# Redesigning a minibinder for a bacterial HMA domain-containing protein

The target is a bacterial HMA domain-containing protein: MDENCHIEPAQKNATVEERQTMDTVVLTVWGMGCPNCAARVRNSLLSLYGVIEAYVDHVFGMAQVVFNPELATVEALLLAVARAGNDGRHEYGAQLLR

The starting minibinder: SLEELLEIAKEAAKDPNPDPKIVIAIAFLLGREADEDPEAAEEILDAMQEIIEKNPDMDFSEEQKEKIEELIEEVKERIKERN

Modelled complex:
Amino acid sequence: MDENCHIEPAQKNATVEERQTMDTVVLTVWGMGCPNCAARVRNSLLSLYGVIEAYVDHVFGMAQVVFNPELATVEALLLAVARAGNDGRHEYGAQLLR
Amino acid sequence: SLEELLEIAKEAAKDPNPDPKIVIAIAFLLGREADEDPEAAEEILDAMQEIIEKNPDMDFSEEQKEKIEELIEEVKERIKERN
């Protein structure tokens, strides 16, 4: 039970295609009240094809995302954050800070 | 890169009314990258502390204040061990 409060960041094996072009953005993220919220947001971002790395901090309300802009758009990243809350229990949002 | 972050921090230090989100972003990124270039990290830390001292009314949550303080101490200790 306590393992769910301790989630290691998932290692994603980015494909050769994902690594072709890399960009980094910083997002403000709201709605995260705990470390599990940050883990959900991070996992949703990593599940998006084109995302290589994601780091999320719920206290600061920030995420850093390394991604291939040829494969994923900033809009797709923002939608991935929102989707982390689609279990009906959480509402998350994000905005590009840069 | 820490060099880019340093420039952002220096520009914010010149701003008479900086956005609290910029200071939070600096802290967030510095916490991840301080080991890459301890000299640049020290300069960024100094700039961030100057911004905070000049703007005591910045809108931080108590948790954010605590985390920023903890990060400052950790980075200072990292720099100290290098000397």

Every structure and binding outcome here is predicted from a model of the interface, not measured.

## Round 1: A25M, A47L, I52L

Q: Binder Ala25, in helix 2, touches target Met62, while Ala47 and Ile52, in binder helix 3, have no stable target contact. How does this variant compare with the starting design?

A: It is predicted to bind better and becomes the incumbent, the design we build on. Met25 keeps target Met62 and adds Val26, Leu97 and Arg98; both new leucines stay off the interface. A long, flexible side chain probably covers surface that alanine cannot reach, though any of the three substitutions may contribute.

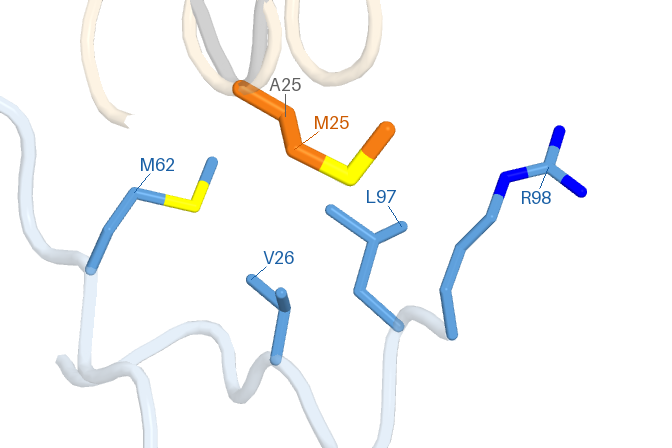
A25M with target Val26, Met62, Leu97 and Arg98, showing the old side chain in gray, the new in orange and target residues in blue. Here and below, any dashes link polar atoms that lie close in one sampled model; the discussion ignores those that don't recur across predictions.

## Round 2: E33V

Q: Binder Glu33, in helix 2, grazes target Gln64. Would valine give a better binder?

A: Yes, by prediction, and E33V is kept. Val33 makes no lasting target contact, so the contacts do not explain the gain.

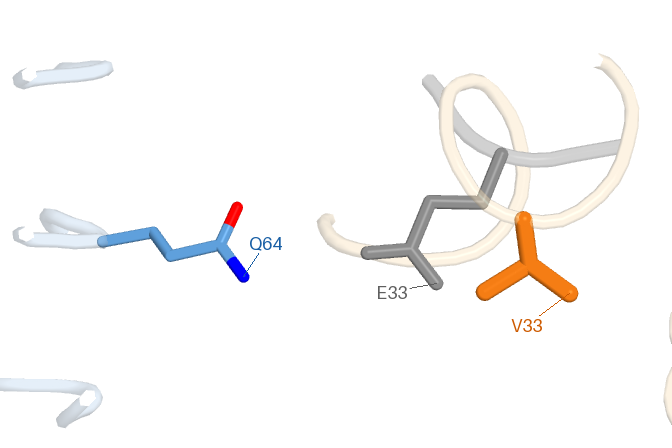
E33V beside target Gln64.

## Round 3: A27I, F28L

Q: In binder helix 2, Ala27 touches target Phe60, and Phe28 lies against target Tyr55, Asp57, Phe60, Met62, Ala63 and Gln64. What should we expect from this pair?

A: Probably much weaker binding, so the incumbent stays. Ile27 loses its contact and Leu28 keeps only target Phe60 and Met62. Binder Ile22 and Gln64 newly reach target Leu97 and Phe60, respectively. Leucine likely cannot cover the ring's footprint, and isoleucine may crowd a site sized for alanine.

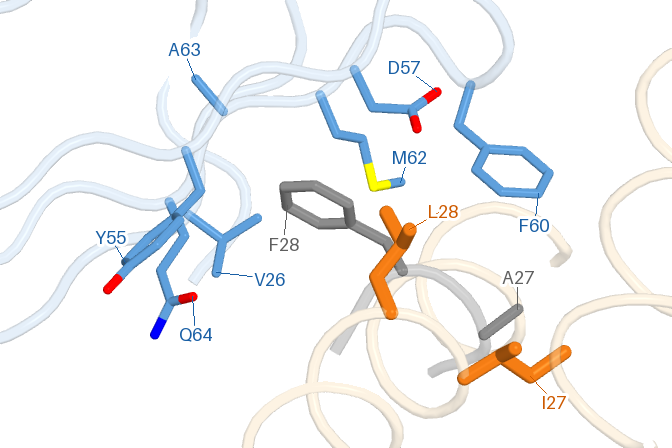
F28L and A27I with target residues including Tyr55, Phe60 and Met62.

## Round 4: E50R, L71I

Q: Neither binder Glu50 (helix 3) nor Leu71 (helix 4) consistently touches the target. Does predicted binding go up, go down or stay flat?

A: Up, and both substitutions carry forward. Ile71 now rests on Phe60 in a target loop, while Arg50 remains off the interface. Isoleucine's branching may suit that ring better, but its effect is not isolated.

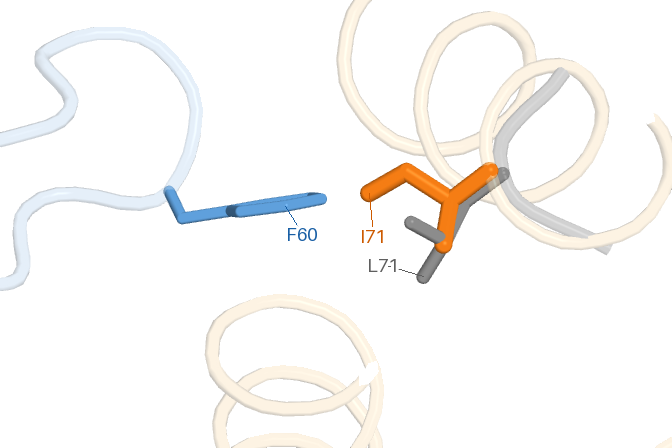
L71I beside target Phe60.

## Round 5: I24M, V33E

Q: Binder Ile24, in helix 2, touches target Phe60 and Met62; binder Val33 has no regular target partner. How does this variant compare with the incumbent?

A: It is predicted to bind worse and is dropped. Met24 keeps only target Phe60, while the restored Glu33 hydrogen-bonds to target Gln64. Lost packing may hurt, as may undoing round 2. An added hydrogen bond does not guarantee a gain.

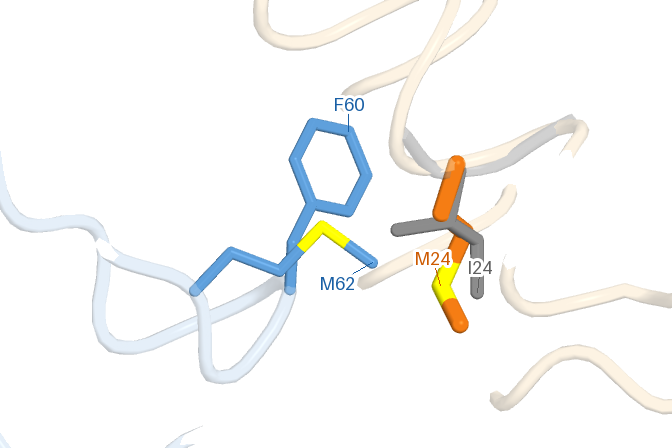
I24M with target Phe60 and Met62.

## Round 6: I8Q, R32E

Q: Binder Ile8 (helix 1) touches target Arg98. Binder Arg32 (helix 2) lies against target Tyr55 and hydrogen-bonds to target Gln64. Would these substitutions improve the binder?

A: No, the prediction is far worse, and neither is kept. The variant cannot be placed reliably on the target, so its contacts are unknown. Glutamate reverses the charge and lacks arginine's hydrogen-bond donors, which plausibly hurts; making position 8 polar may too.

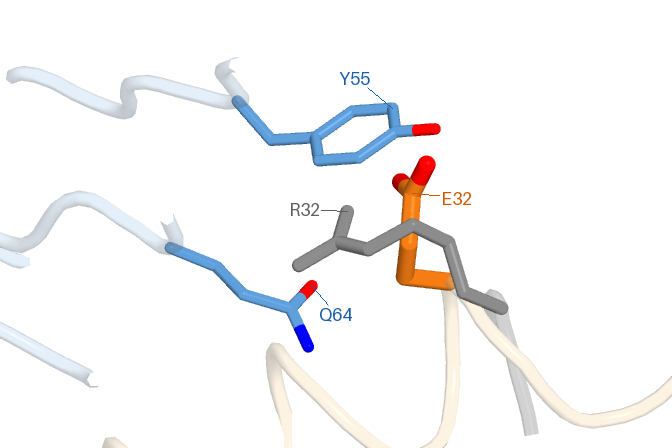
R32E laid onto the earlier design's pose, with target Tyr55 and Gln64.

## Round 7: I24M, R32K, E63G

Q: Binder Ile24 meets target Phe60 and Met62, Arg32 meets target Tyr55 and Gln64, and Glu63 (helix 4) meets target Val59. What is the expected outcome?

A: Probably greatly diminished binding; the incumbent stands. Again, no trustworthy bound arrangement emerges. Lysine lacks arginine's flat, hydrogen-bonding head, and glycine tends to loosen helices, but any of the three could be responsible.

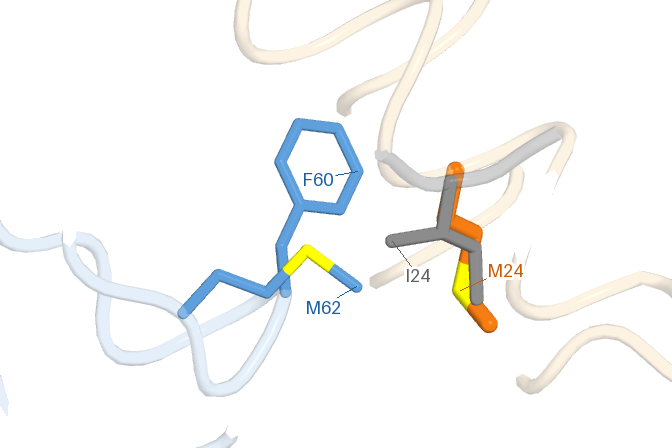
I24M laid onto the earlier design's pose, with target Phe60 and Met62.

## Round 8: K21Q, M25I

Q: In binder helix 2, Lys21 brushes target Thr28, Met62 and Leu97, and Met25 spans target Val26, Met62, Leu97 and Arg98. Is modelled binding up, down or flat?

A: Sharply down, so both are discarded. Gln21 skims target Thr28 and Met62, and Ile25 keeps only target Met62 and Leu97. Binder Ile8 also loses target Arg98, and binder Gln64 loses its packing and backbone hydrogen bond with target Val59. This suggests that methionine's reach matters, though K21Q may share the blame.

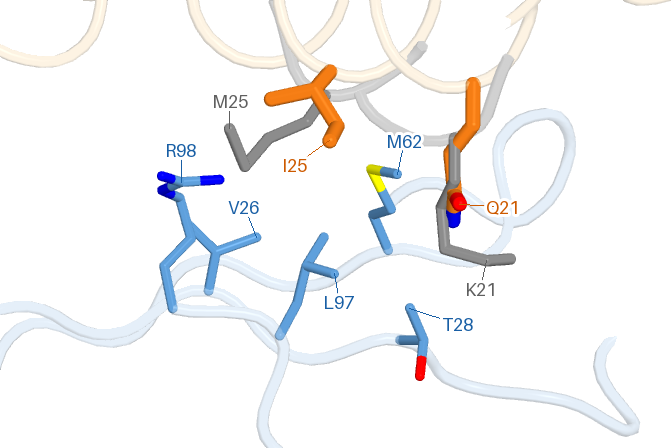
M25I and K21Q with target Val26, Thr28, Met62, Leu97 and Arg98.

## Round 9: L29V, I71V

Q: Binder Leu29 (helix 2) sits against target Val26 and Gln64, and binder Ile71 against target Phe60. How do two valines compare?

A: They are predicted to bind worse and are not kept. Each only grazes the old partners, probably because valine is too small to close the gap.

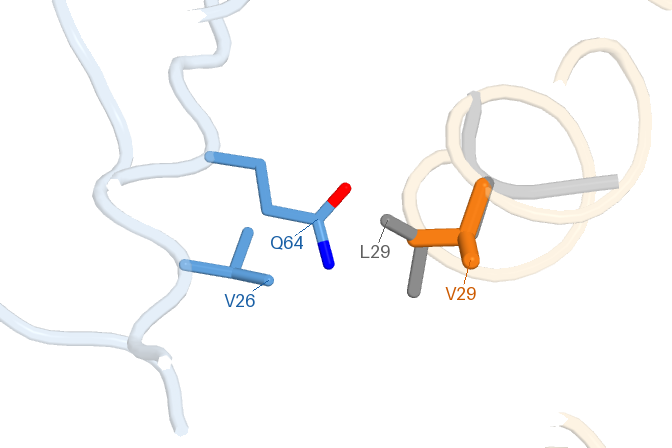
L29V with target Val26 and Gln64.

## Round 10: F28M, L29V, D37N

Q: Binder Phe28 covers the target patch from Tyr55 to Gln64, Leu29 touches target Val26 and Gln64, and Asp37, in a binder loop, has no stable contact. Is this variant worth ordering?

A: No, its predicted binding is far worse. Met28 holds only target Phe60 and Met62, and Val29 only target Gln64. Binder Ile8 and Ala27 lose their contacts, though Ile22 gains target Leu97. Thinner packing at neighboring positions is the likely cost.

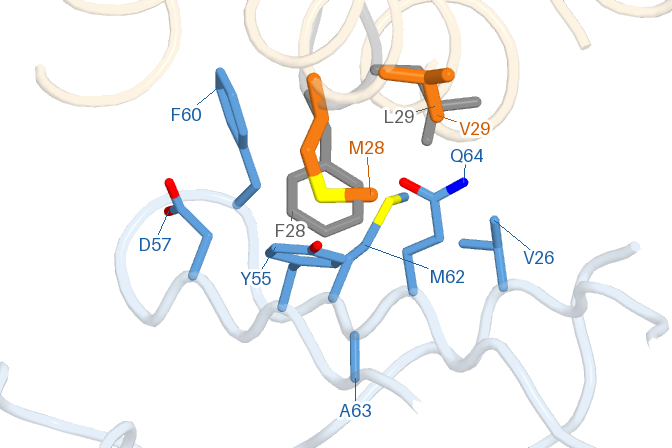
F28M and L29V with target residues including Val26, Phe60, Met62 and Gln64.

## Round 11: F28H

Q: Binder Phe28 bridges the target's Phe60 loop and adjoining strands. What should we expect from histidine?

A: Probably much weaker binding, so Phe28 stays. His28 touches only target Phe60 and Met62. This lone substitution ties the loss to position 28, where a smaller, more polar ring seems a poor fit.

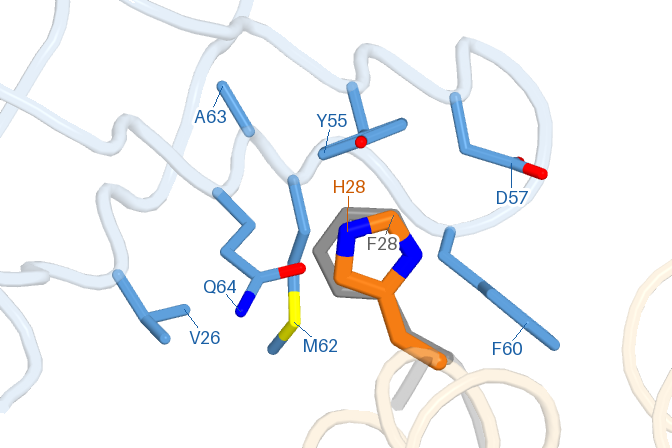
F28H with target residues including Tyr55, Asp57, Phe60 and Met62.

## Round 12: K21W, E63M

Q: Binder Lys21 lightly touches target Thr28, Met62 and Leu97, and binder Glu63 rests on target Val59. Up, down or flat for predicted binding?

A: Down, leaving the incumbent in place. Trp21 settles against target Thr28 and Met62, and Met63 retains target Val59. These contacts offer no clear reason for the loss.

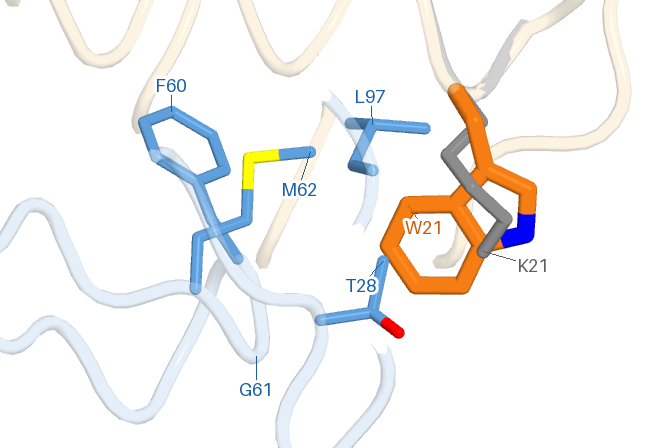
K21W with target residues including Thr28, Met62 and Leu97.

## Round 13: F28M, A40V

Q: Binder Phe28 covers the patch around target Phe60 and Met62, while binder Ala40 (helix 3) lies off the interface. How does this variant compare with the incumbent?

A: It is predicted to bind worse and is set aside. Met28 reaches target Tyr55, Phe60 and Met62, and Val40 finds no partner. Binder Ile8 and Ala27 again disengage as Ile22 meets target Leu97. Methionine seems only a partial stand-in for the ring. The drop is milder than in round 10, which also shortens Leu29.

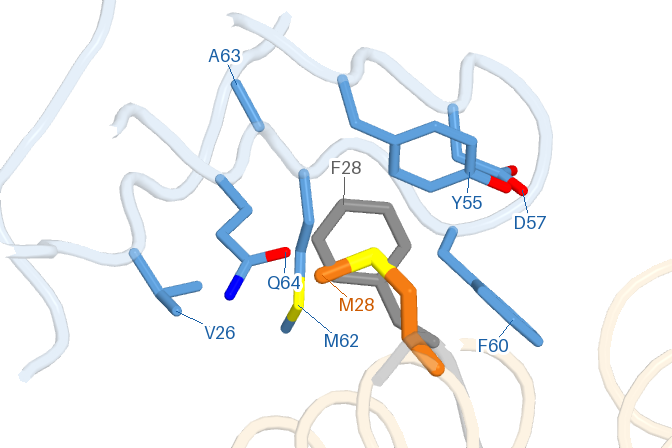
F28M with target residues including Tyr55, Phe60 and Met62.

## Round 14: F28Y

Q: Binder Phe28 lies against target strand residues including Tyr55, Ala63 and Gln64. Would adding a hydroxyl make a better binder?

A: No, a far worse one by prediction, so Phe28 remains. Tyr28 hydrogen-bonds to the backbone of target Tyr55 and Gln64 and touches target Asp57, Phe60 and Met62. Binder Ala27 loses target Phe60, while Ile22 gains target Leu97. Burying the hydroxyl and shifting the fit may cost more than the new bonds repay.

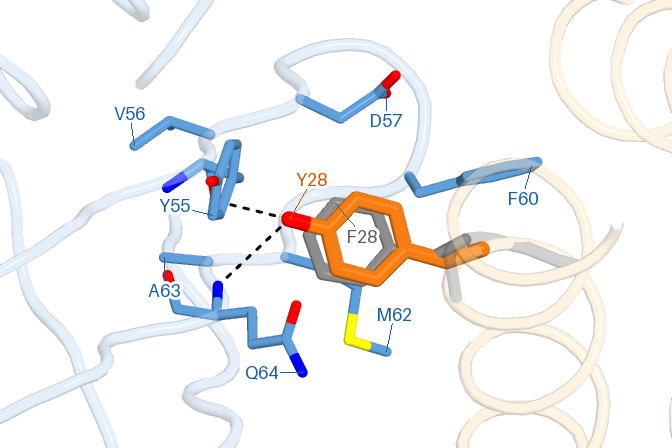
F28Y with target residues including Tyr55, Asp57, Phe60 and Gln64.

## Round 15: M25F, F28L

Q: Binder Met25 touches target Val26, Met62, Leu97 and Arg98, beside binder Phe28's broad patch. What is the expected result of moving the ring to position 25?

A: Probably a large loss of binding; neither substitution is kept. Phe25 retains methionine's partners, but Leu28 holds only target Phe60 and Met62, and binder Ala27 loses its contact. A ring one turn away apparently cannot compensate.

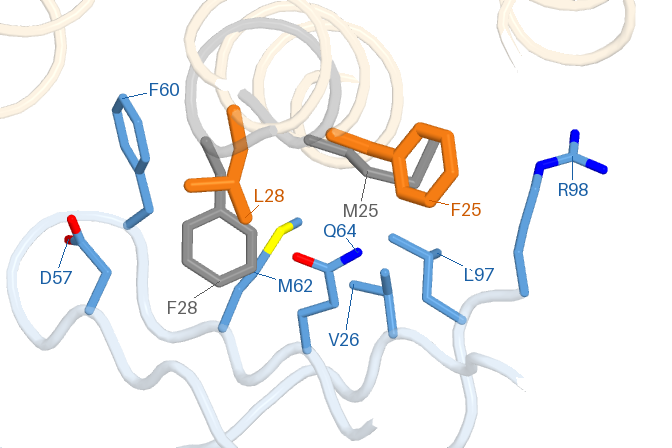
F28L and M25F with target residues including Val26, Phe60, Met62 and Leu97.

## Round 16: I24F, A27S, F28A

Q: Binder Ile24, Ala27 and Phe28 all touch target Phe60, with Ile24 and Phe28 also sharing target Met62. Is computed binding up, down or flat?

A: Far down, and the incumbent holds. The model finds no dependable placement for this variant. Removing the Phe28 ring is a likely cause, although the other substitutions could add to it.

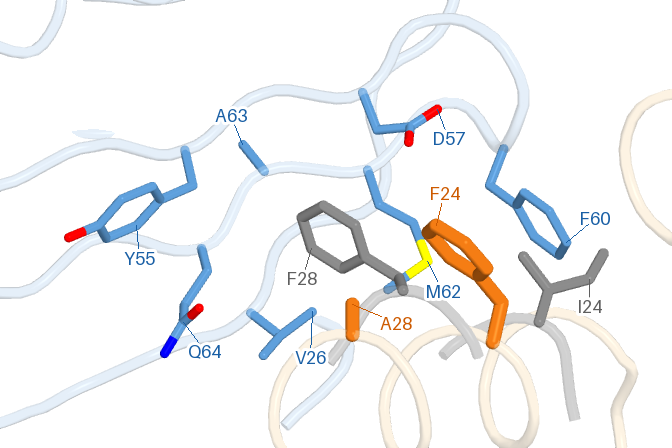
F28A and I24F with target residues including Tyr55, Phe60 and Met62.

## Round 17: F28L, E63Q

Q: Binder Phe28 stretches between target Tyr55 and Phe60, and binder Glu63 touches target Val59. How does this pair compare with the incumbent?

A: It is predicted to bind far worse and is dropped. Leu28 keeps only target Phe60 and Met62, and Gln63 just brushes target Val59. Binder Ala27 loses target Phe60 as Ile22 gains target Leu97. Every F28L variant falls steeply, which points toward the leucine.

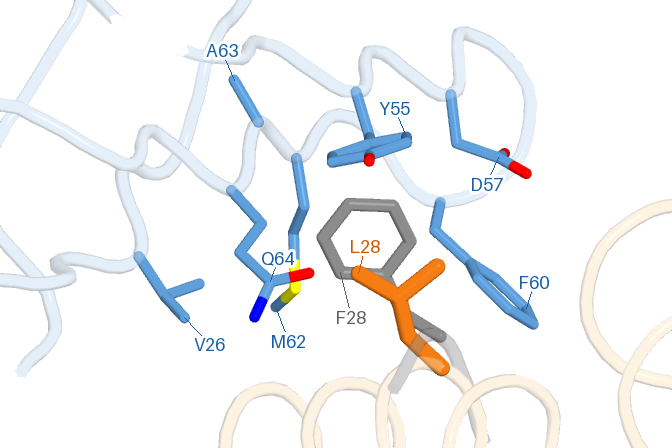
F28L with target residues including Tyr55, Phe60, Met62 and Gln64.

## Round 18: E62P, E77R

Q: Binder Glu62 and Glu77, both in helix 4, have no lasting target contact. Would replacing them give a better binder?

A: Yes, according to the prediction, and both are kept. Neither Pro62 nor Arg77 engages the target, so their contacts leave the gain unexplained. Altered helix geometry or reduced negative charge might contribute.

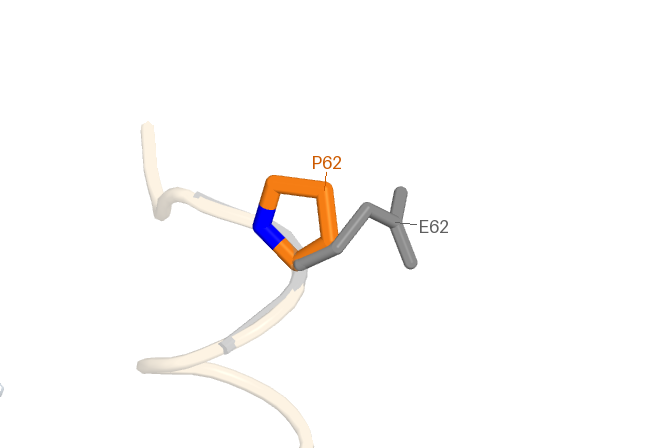
E62P, with no target residue close enough to be drawn.

## What this target wants from a binder

The best design carries A25M, E33V, A47L, E50R, I52L, E62P, L71I and E77R. It is predicted to bind far better than the start, with a confidently modelled interface.

Its sequence: SLEELLEIAKEAAKDPNPDPKIVIMIAFLLGRVADEDPEAAEEILDLMQRILEKNPDMDFSPEQKEKIEEIIEEVKRRIKERN

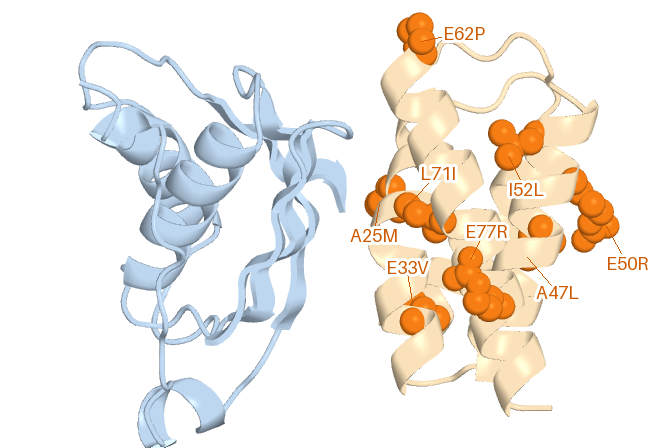
The final complex, with the target pale blue, the binder pale orange and side chains that differ from the start as orange spheres.

The predictions favor a closely fitted hydrophobic face on binder helix 2, centered on Phe28. Every variant replacing that phenylalanine fares worse, even with tyrosine. Around it, they favor a long methionine at 25 reaching target Val26, Met62, Leu97 and Arg98, isoleucine at 24, a small alanine at 27 and leucine at 29. Binder Arg32 supplies packing against target Tyr55 and a hydrogen bond to target Gln64, while binder Ile8 meets target Arg98.

Binder helix 4 holds the target's Val59 and Phe60 loop. Its hydrophobic Ile68 and Ile71 touch target Phe60, its Gln64 hydrogen-bonds to the backbone of target Val59, and its Lys67 forms a salt bridge with target Asp57. Binder positions 64, 67 and 68 are never varied, and most other preferences rest on combined substitutions.

The predictions argue against trimming the hydrophobic contacts, adding polarity at position 28, replacing Arg32 or keeping glutamate over valine at 33. They favor preserving broad packing over trading it for hydrogen bonds, and they leave room for gains at positions that never touch the target.